The chemical problem at this site was to cover greasy side chains without stranding the polar groups among them. The target, a molybdopterin synthase sulfur carrier subunit from Pseudomonadota, presented phenylalanine, leucine and proline alongside histidines, charged residues and backbone able to form hydrogen bonds. The binder was an antibody Fv. All structures and binding outcomes described here came from predictions of the interface, and none from experiment.

Target sequence: MLQVDLSFDLQHFSHGLESLQIEAATVRELLEKLDIRFPGLSAKIQKDMAVTINGVIYEDALLEPIEDGSEIYFIPKISGG

Starting design: VH: QVQLVESGGGLVKPGGSLRLSCAASGFTLGNAWVSWVRQAPGKGLEWVGRILKKSNGFTTDYAAPVKGRFTFSRDDSKNTLYLQMSSLKTEDTALYYCTTYEAGKLEDEPPEEYWGQGTLVTVSS VL: DIQMTQSPSSLSASVGDRVTITCRASQSISRALNWYQQKPGKAPKFLIYAASYLQGGVPSRFRGSGSGTDFTLTISSLQPEDFATYYCQQFFDYTWTFGQGTKVEIK

Binder residues carry the prefix H: for the heavy chain or L: for the light chain, and residues without a prefix belong to the target. Numbering is sequential along each chain and follows no antibody scheme.

In the starting model, CDR-H3 lay along the target's strand at Q21 and reached the helical residues K33 and R37. CDR-H1 and CDR-H2 covered the stretch from F8 to E18, while the light chain met H12, H15 and the segment from D35 to P39. Each variant was made from the best design so far and compared with it.

The first variant, H:K105L + H:E107N in CDR-H3, was disfavored by the calculation. Both original residues had paired their backbones with Q21. H:E107 had also rested against I22 and K33, formed a salt bridge with K33, and hydrogen-bonded to R37 and the backbone of E23. Asparagine is shorter and uncharged, so losing the salt bridge was a plausible cost. However, the variant could not be placed reliably on the target, and the effects of the two changes could not be separated.

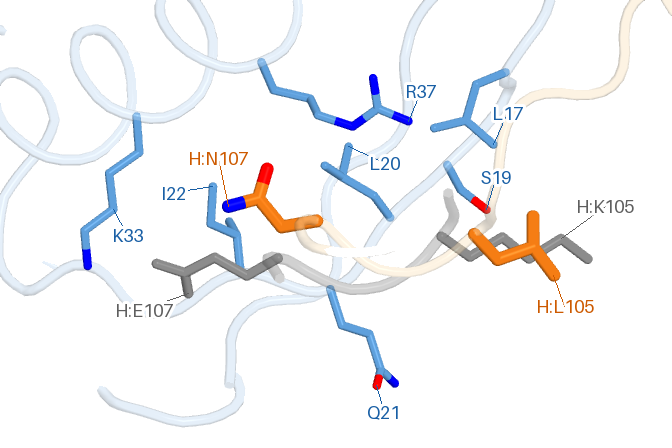
H:K105L + H:E107N near Q21, I22, K33 and R37, with old side chains in gray, new ones in orange and target residues in blue. Only one of the repeated predictions is pictured each time, with dashes for its possible hydrogen bonds; only those that persist from model to model count as bonds in the text.

L:F91W + L:Y94P, in CDR-L3, was predicted to be helpful. Tryptophan kept the phenylalanine's contacts with H15 and P39 and added a hydrogen bond from its backbone to H12, while proline lay against H12 as tyrosine had. The larger ring may have filled the space better, and proline may have stiffened the loop, though neither was tested alone. The pair was carried forward, despite the loss of the backbone bond from H:E107 to R37.

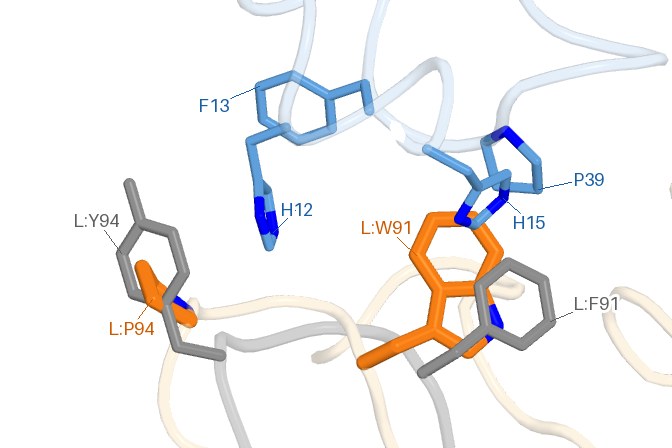
L:F91W + L:Y94P with target residues H12, F13, H15 and P39.

The calculation strongly disfavored H:N56M. This CDR-H2 asparagine had leaned on F8 while hydrogen-bonding to Q11 in the same helix. Methionine could in principle cover a phenyl ring, but it has no amide to offer a glutamine. The variant gave no trustworthy pose, so the need for a compact polar group here remained an inference.

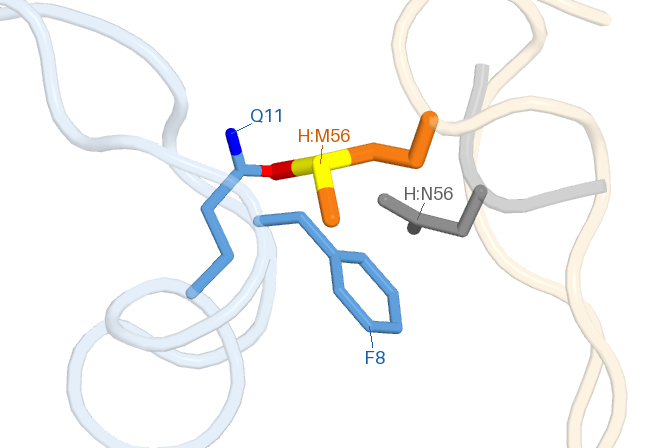
H:N56M beside target residues F8 and Q11.

L:Y49F, a framework change, was predicted to be very harmful. In the best design so far, the tyrosine sat against H15 and hydrogen-bonded to both H15 and the backbone of R37. With phenylalanine, the model no longer settled on a dependable complex. Because the change removed only the hydroxyl, it suggested that this group was an important link between the two parts of the site.

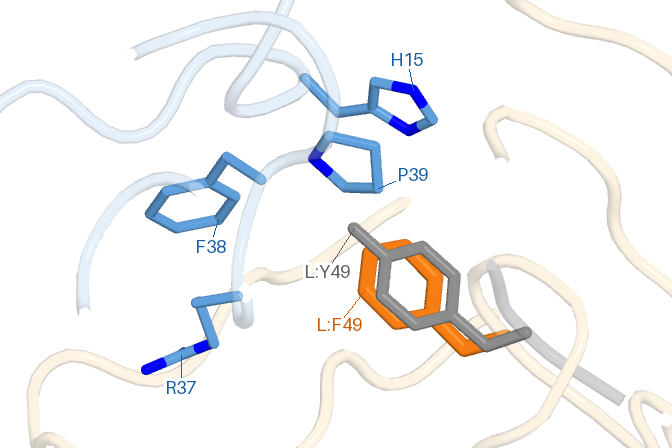
L:Y49F with target residues H15, R37, F38 and P39.

H:N31K + H:K105E was favored by the calculation and became the best design so far. Position H:31, in CDR-H1, had no persistent contact with the target before or after. At H:105, glutamate kept the same backbone pairing with Q21 that lysine had made. The contacts did not explain the gain, and neither change could be credited alone.

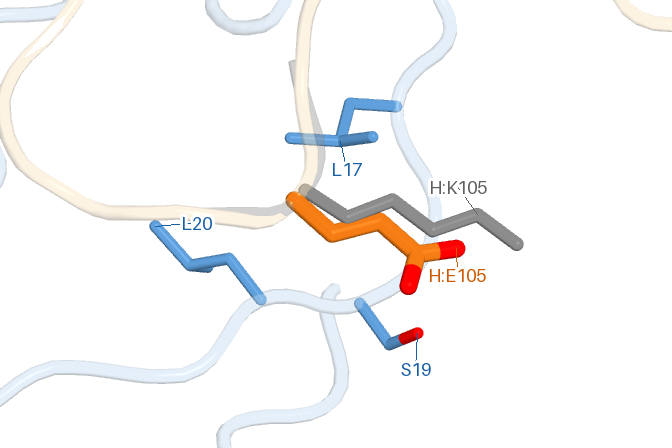
H:K105E near target residues L17, S19 and L20.

A large predicted penalty came with L:Y49T. Threonine made no lasting contact with the target, so the tyrosine's links to H15 and R37 disappeared, as did a backbone bond from H:E109 to R37. Threonine has a hydroxyl, but on a much shorter side chain. Taken with the phenylalanine result, this implied that the position needed both the hydroxyl and the ring that held it out.

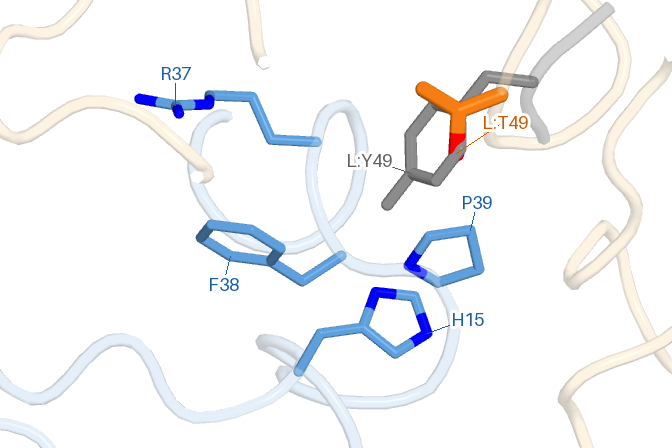
L:Y49T with target residues H15, R37, F38 and P39.

H:L106V + L:R31Y was heavily disfavored. Valine preserved the backbone hydrogen bond from H:106 to R37. In CDR-L1, however, L:R31 had bonded to the backbones of D35 and I36 and touched P39, and tyrosine kept only the P39 contact. L:W91 also lost touch with F13. Arginine is well suited to the carbonyls exposed at the end of a helix, so its removal was the likelier cause, though it was not isolated.

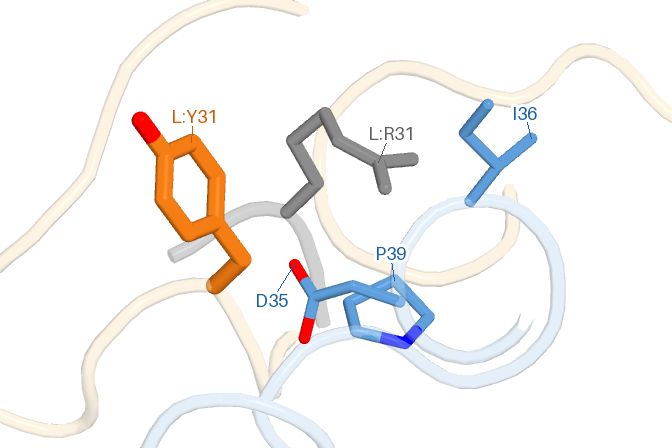
L:R31Y with target residues D35, I36 and P39.

H:L52M + H:Y101N was predicted to be harmless, but it brought no gain and was not kept. Methionine in CDR-H2 covered F8 as leucine had, and asparagine in CDR-H3 stayed against H15 in place of tyrosine. The salt bridge from H:E107 to K33 dropped out, which suggested that it was not essential in every setting. Unless the two changes offset each other, H:101 did not require an aromatic ring.

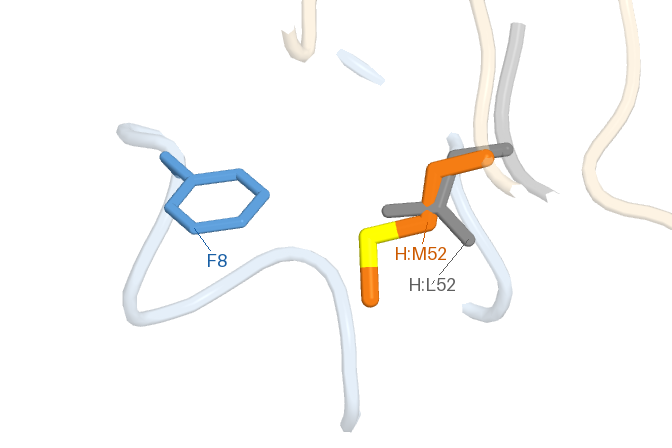
H:L52M beside target residue F8.

The calculation weighed heavily against H:S55T + L:R31L. Threonine in CDR-H2 retained the serine's hydrogen bond to E18 and added some packing there. Leucine reached P39 but could not replace the arginine's bonds to D35 and I36. Nearby, L:W91 lost F13 and P39, while L:Y49 picked up P39. Suspicion again fell on the missing arginine, since the heavy-chain change had preserved its contact.

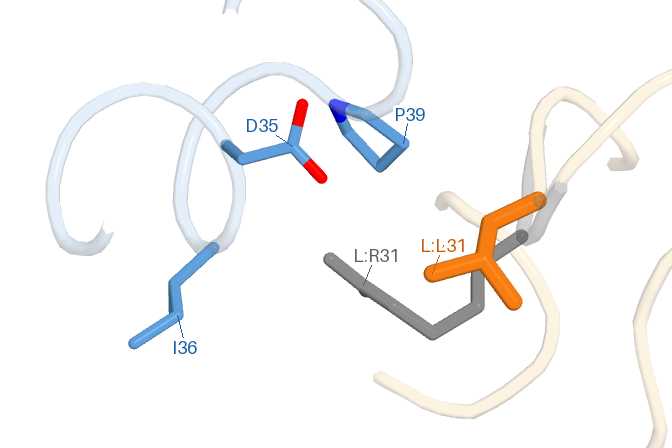
L:R31L with target residues D35, I36 and P39.

On its own, H:Y101L was predicted to be helpful, and it was carried forward. Leucine packed against H15 just as tyrosine had, so the contacts gave no clear reason. Since asparagine had also appeared tolerable, one reading was that the position accepted smaller side chains and that a nonpolar one fitted the histidine ring best.

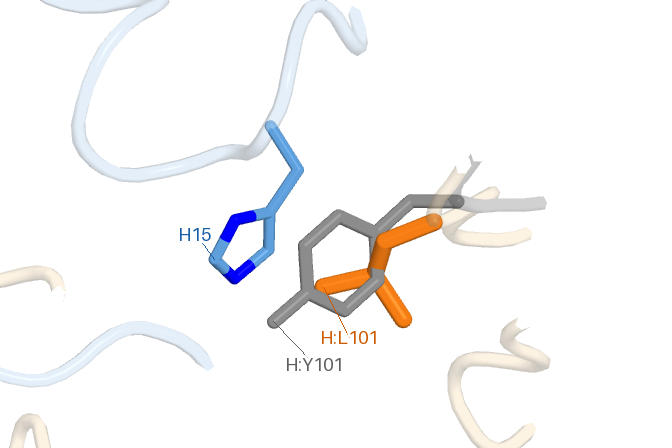
H:Y101L beside target residue H15.

H:T59V + L:A50V was strongly disfavored by the calculation. H:T59, in CDR-H2, had only grazed F8, and valine made no regular contact. At L:50, in CDR-L2, valine still met P39, but the adjacent L:Y49 lost both its hydrogen bond and its packing with H15. H:E109 also lost its bond to R37, although H:E107 gained contact with K33. The branched valine may have been too bulky for the space beside P39.

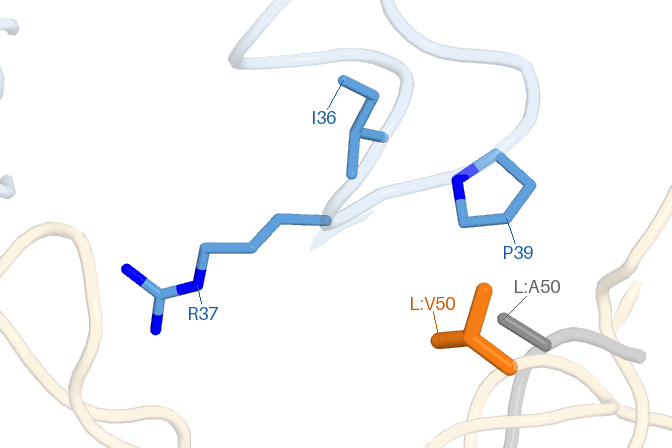
L:A50V with target residues I36, R37 and P39.

For H:E105A + L:A50V, the predicted effect was very harmful. Alanine at H:105 maintained the backbone pairing with Q21, and valine at L:50 again touched P39. As before, L:Y49 came away from H15 and H:E109 from R37, and new contacts of L:Y53 with I36 and L:W96 with H15 did not compensate. The same losses with a different partner change strengthened the inference that L:50 had to stay small.

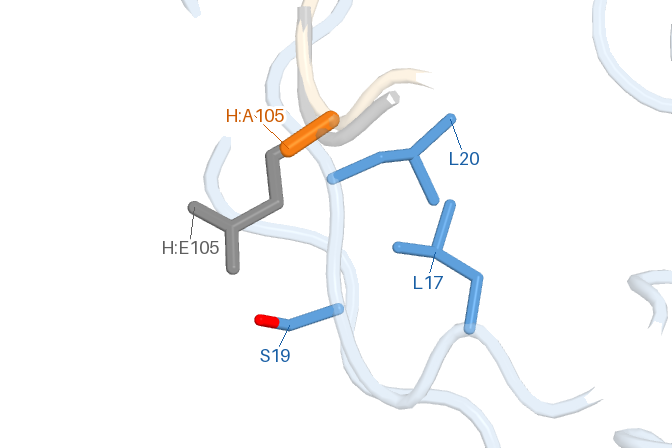
H:E105A near target residues L17, S19 and L20.

L:R31V + L:D93M was also disfavored by a wide margin. Valine touched only P39, giving up the arginine's packing on I36 and its bonds to the D35 and I36 backbones, while L:Y49 gained contact with P39. Position L:93, in CDR-L3, merely brushed H12 as either aspartate or methionine. The visible damage therefore lay at L:31, where valine had no side-chain donor for the helix end.

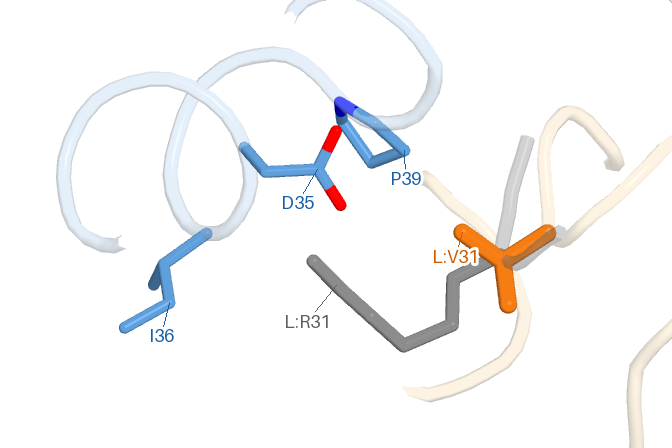
L:R31V with target residues D35, I36 and P39.

The pair H:E109D + L:W91N was predicted to do substantial harm. Aspartate in CDR-H3 kept the backbone bond to R37. Asparagine touched H15 and hydrogen-bonded to it, but gave up the tryptophan's contacts with F13 and P39 and its backbone bond to H12. L:Y49 lost H15 and H:A103 lost F38, while L:Y53 gained I36. A small amide was probably a poor substitute for a broad ring, although the aspartate may have contributed.

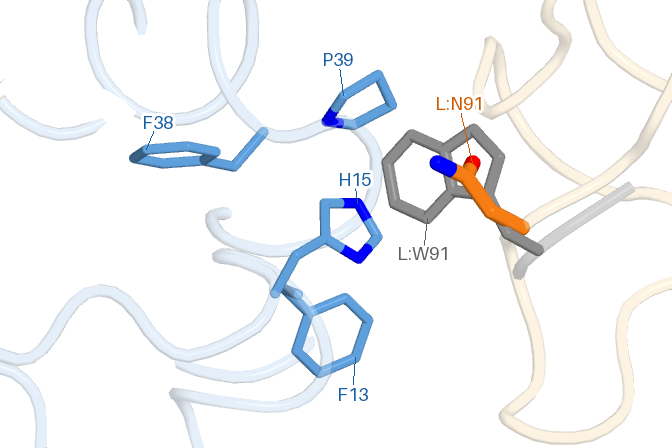
L:W91N with target residues F13, H15, F38 and P39.

H:A103F + L:R31F was sharply disfavored. In CDR-H3, phenylalanine kept the alanine's contacts with L17 and F38 and added H15, but H:L101 lost its own contact with that histidine. At L:31, phenylalanine scarcely reached P39 and made none of the arginine's hydrogen bonds. Every variant lacking that arginine had been strongly disfavored, so this one said little about whether H:103 could take a larger residue.

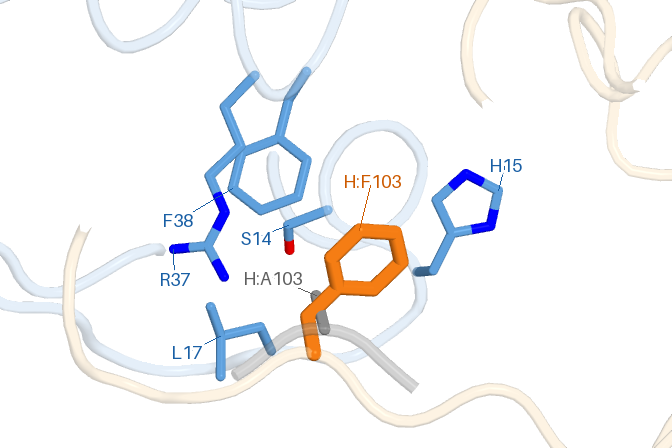
H:A103F with target residues S14, H15, L17, R37 and F38.

The calculation favored H:A103M, which was kept. Methionine preserved the contacts with L17 and F38 and extended them to H15 and R37, while L:W91 lost contact with F13. Alanine had apparently left room in this partly hydrophobic patch, which a long, flexible side chain could fill.

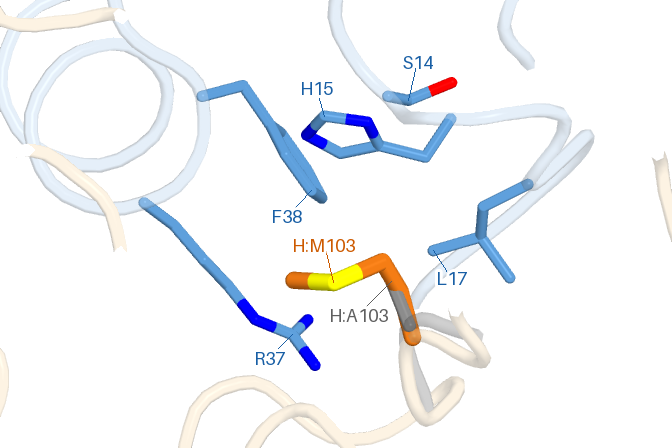
H:A103M with target residues S14, H15, L17, R37 and F38.

L:D93S was predicted to make essentially no difference and was not adopted. Serine only skimmed H12, as aspartate had. The negative charge at this peripheral position seemed to matter little.

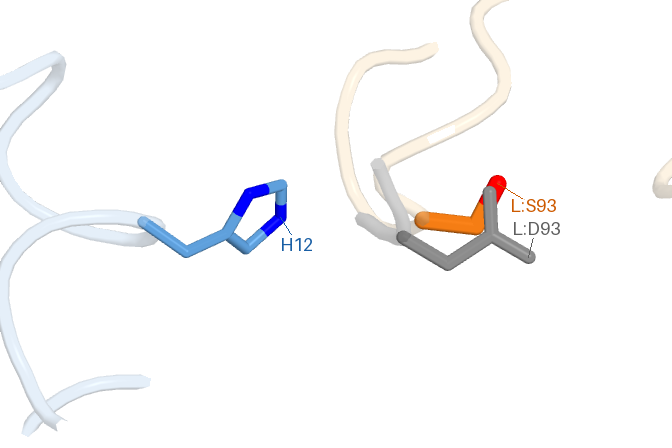
L:D93S beside target residue H12.

The best design overall was the one obtained with H:A103M, carrying H:N31K + H:Y101L + H:A103M + H:K105E + L:F91W + L:Y94P. Its interface was modelled with confidence, and its predicted binding was far better than that of the starting design.

Final design: VH: QVQLVESGGGLVKPGGSLRLSCAASGFTLGKAWVSWVRQAPGKGLEWVGRILKKSNGFTTDYAAPVKGRFTFSRDDSKNTLYLQMSSLKTEDTALYYCTTLEMGELEDEPPEEYWGQGTLVTVSS VL: DIQMTQSPSSLSASVGDRVTITCRASQSISRALNWYQQKPGKAPKFLIYAASYLQGGVPSRFRGSGSGTDFTLTISSLQPEDFATYYCQQWFDPTWTFGQGTKVEIK

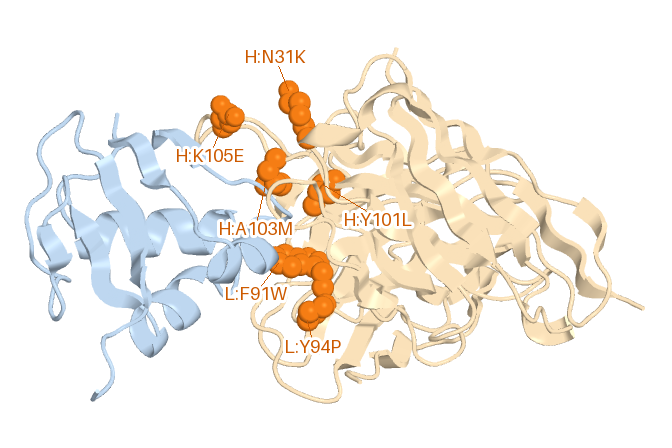
The final complex, with the target in pale blue, the binder in pale orange and the side chains that differ from the start as orange spheres.

For this target, the predictions favored nonpolar packing around H15, L17, F38 and P39, held in place by specific hydrogen bonds. The packing came from leucine at H:101 and methionine at H:103, each supported by a single change, and from tryptophan at L:91, which was favored together with proline at L:94. The clearest polar needs were tyrosine at L:49, bridging H15 and the R37 backbone, and asparagine at H:56, meeting Q11. Arginine at L:31 also appeared necessary for the D35 and I36 backbones, although it was only ever replaced alongside another change. CDR-H3 paired with Q21 through the backbones of H:105 and H:107, with glutamate retained at both, and bonded to R37 through those of H:104, H:106 and H:109.

The predictions argued against trading those polar anchors for hydrophobic residues, shortening L:Y49, putting a small polar residue at L:91, or enlarging the alanine at L:50 to valine. The computed gains came with all of the anchors left in place.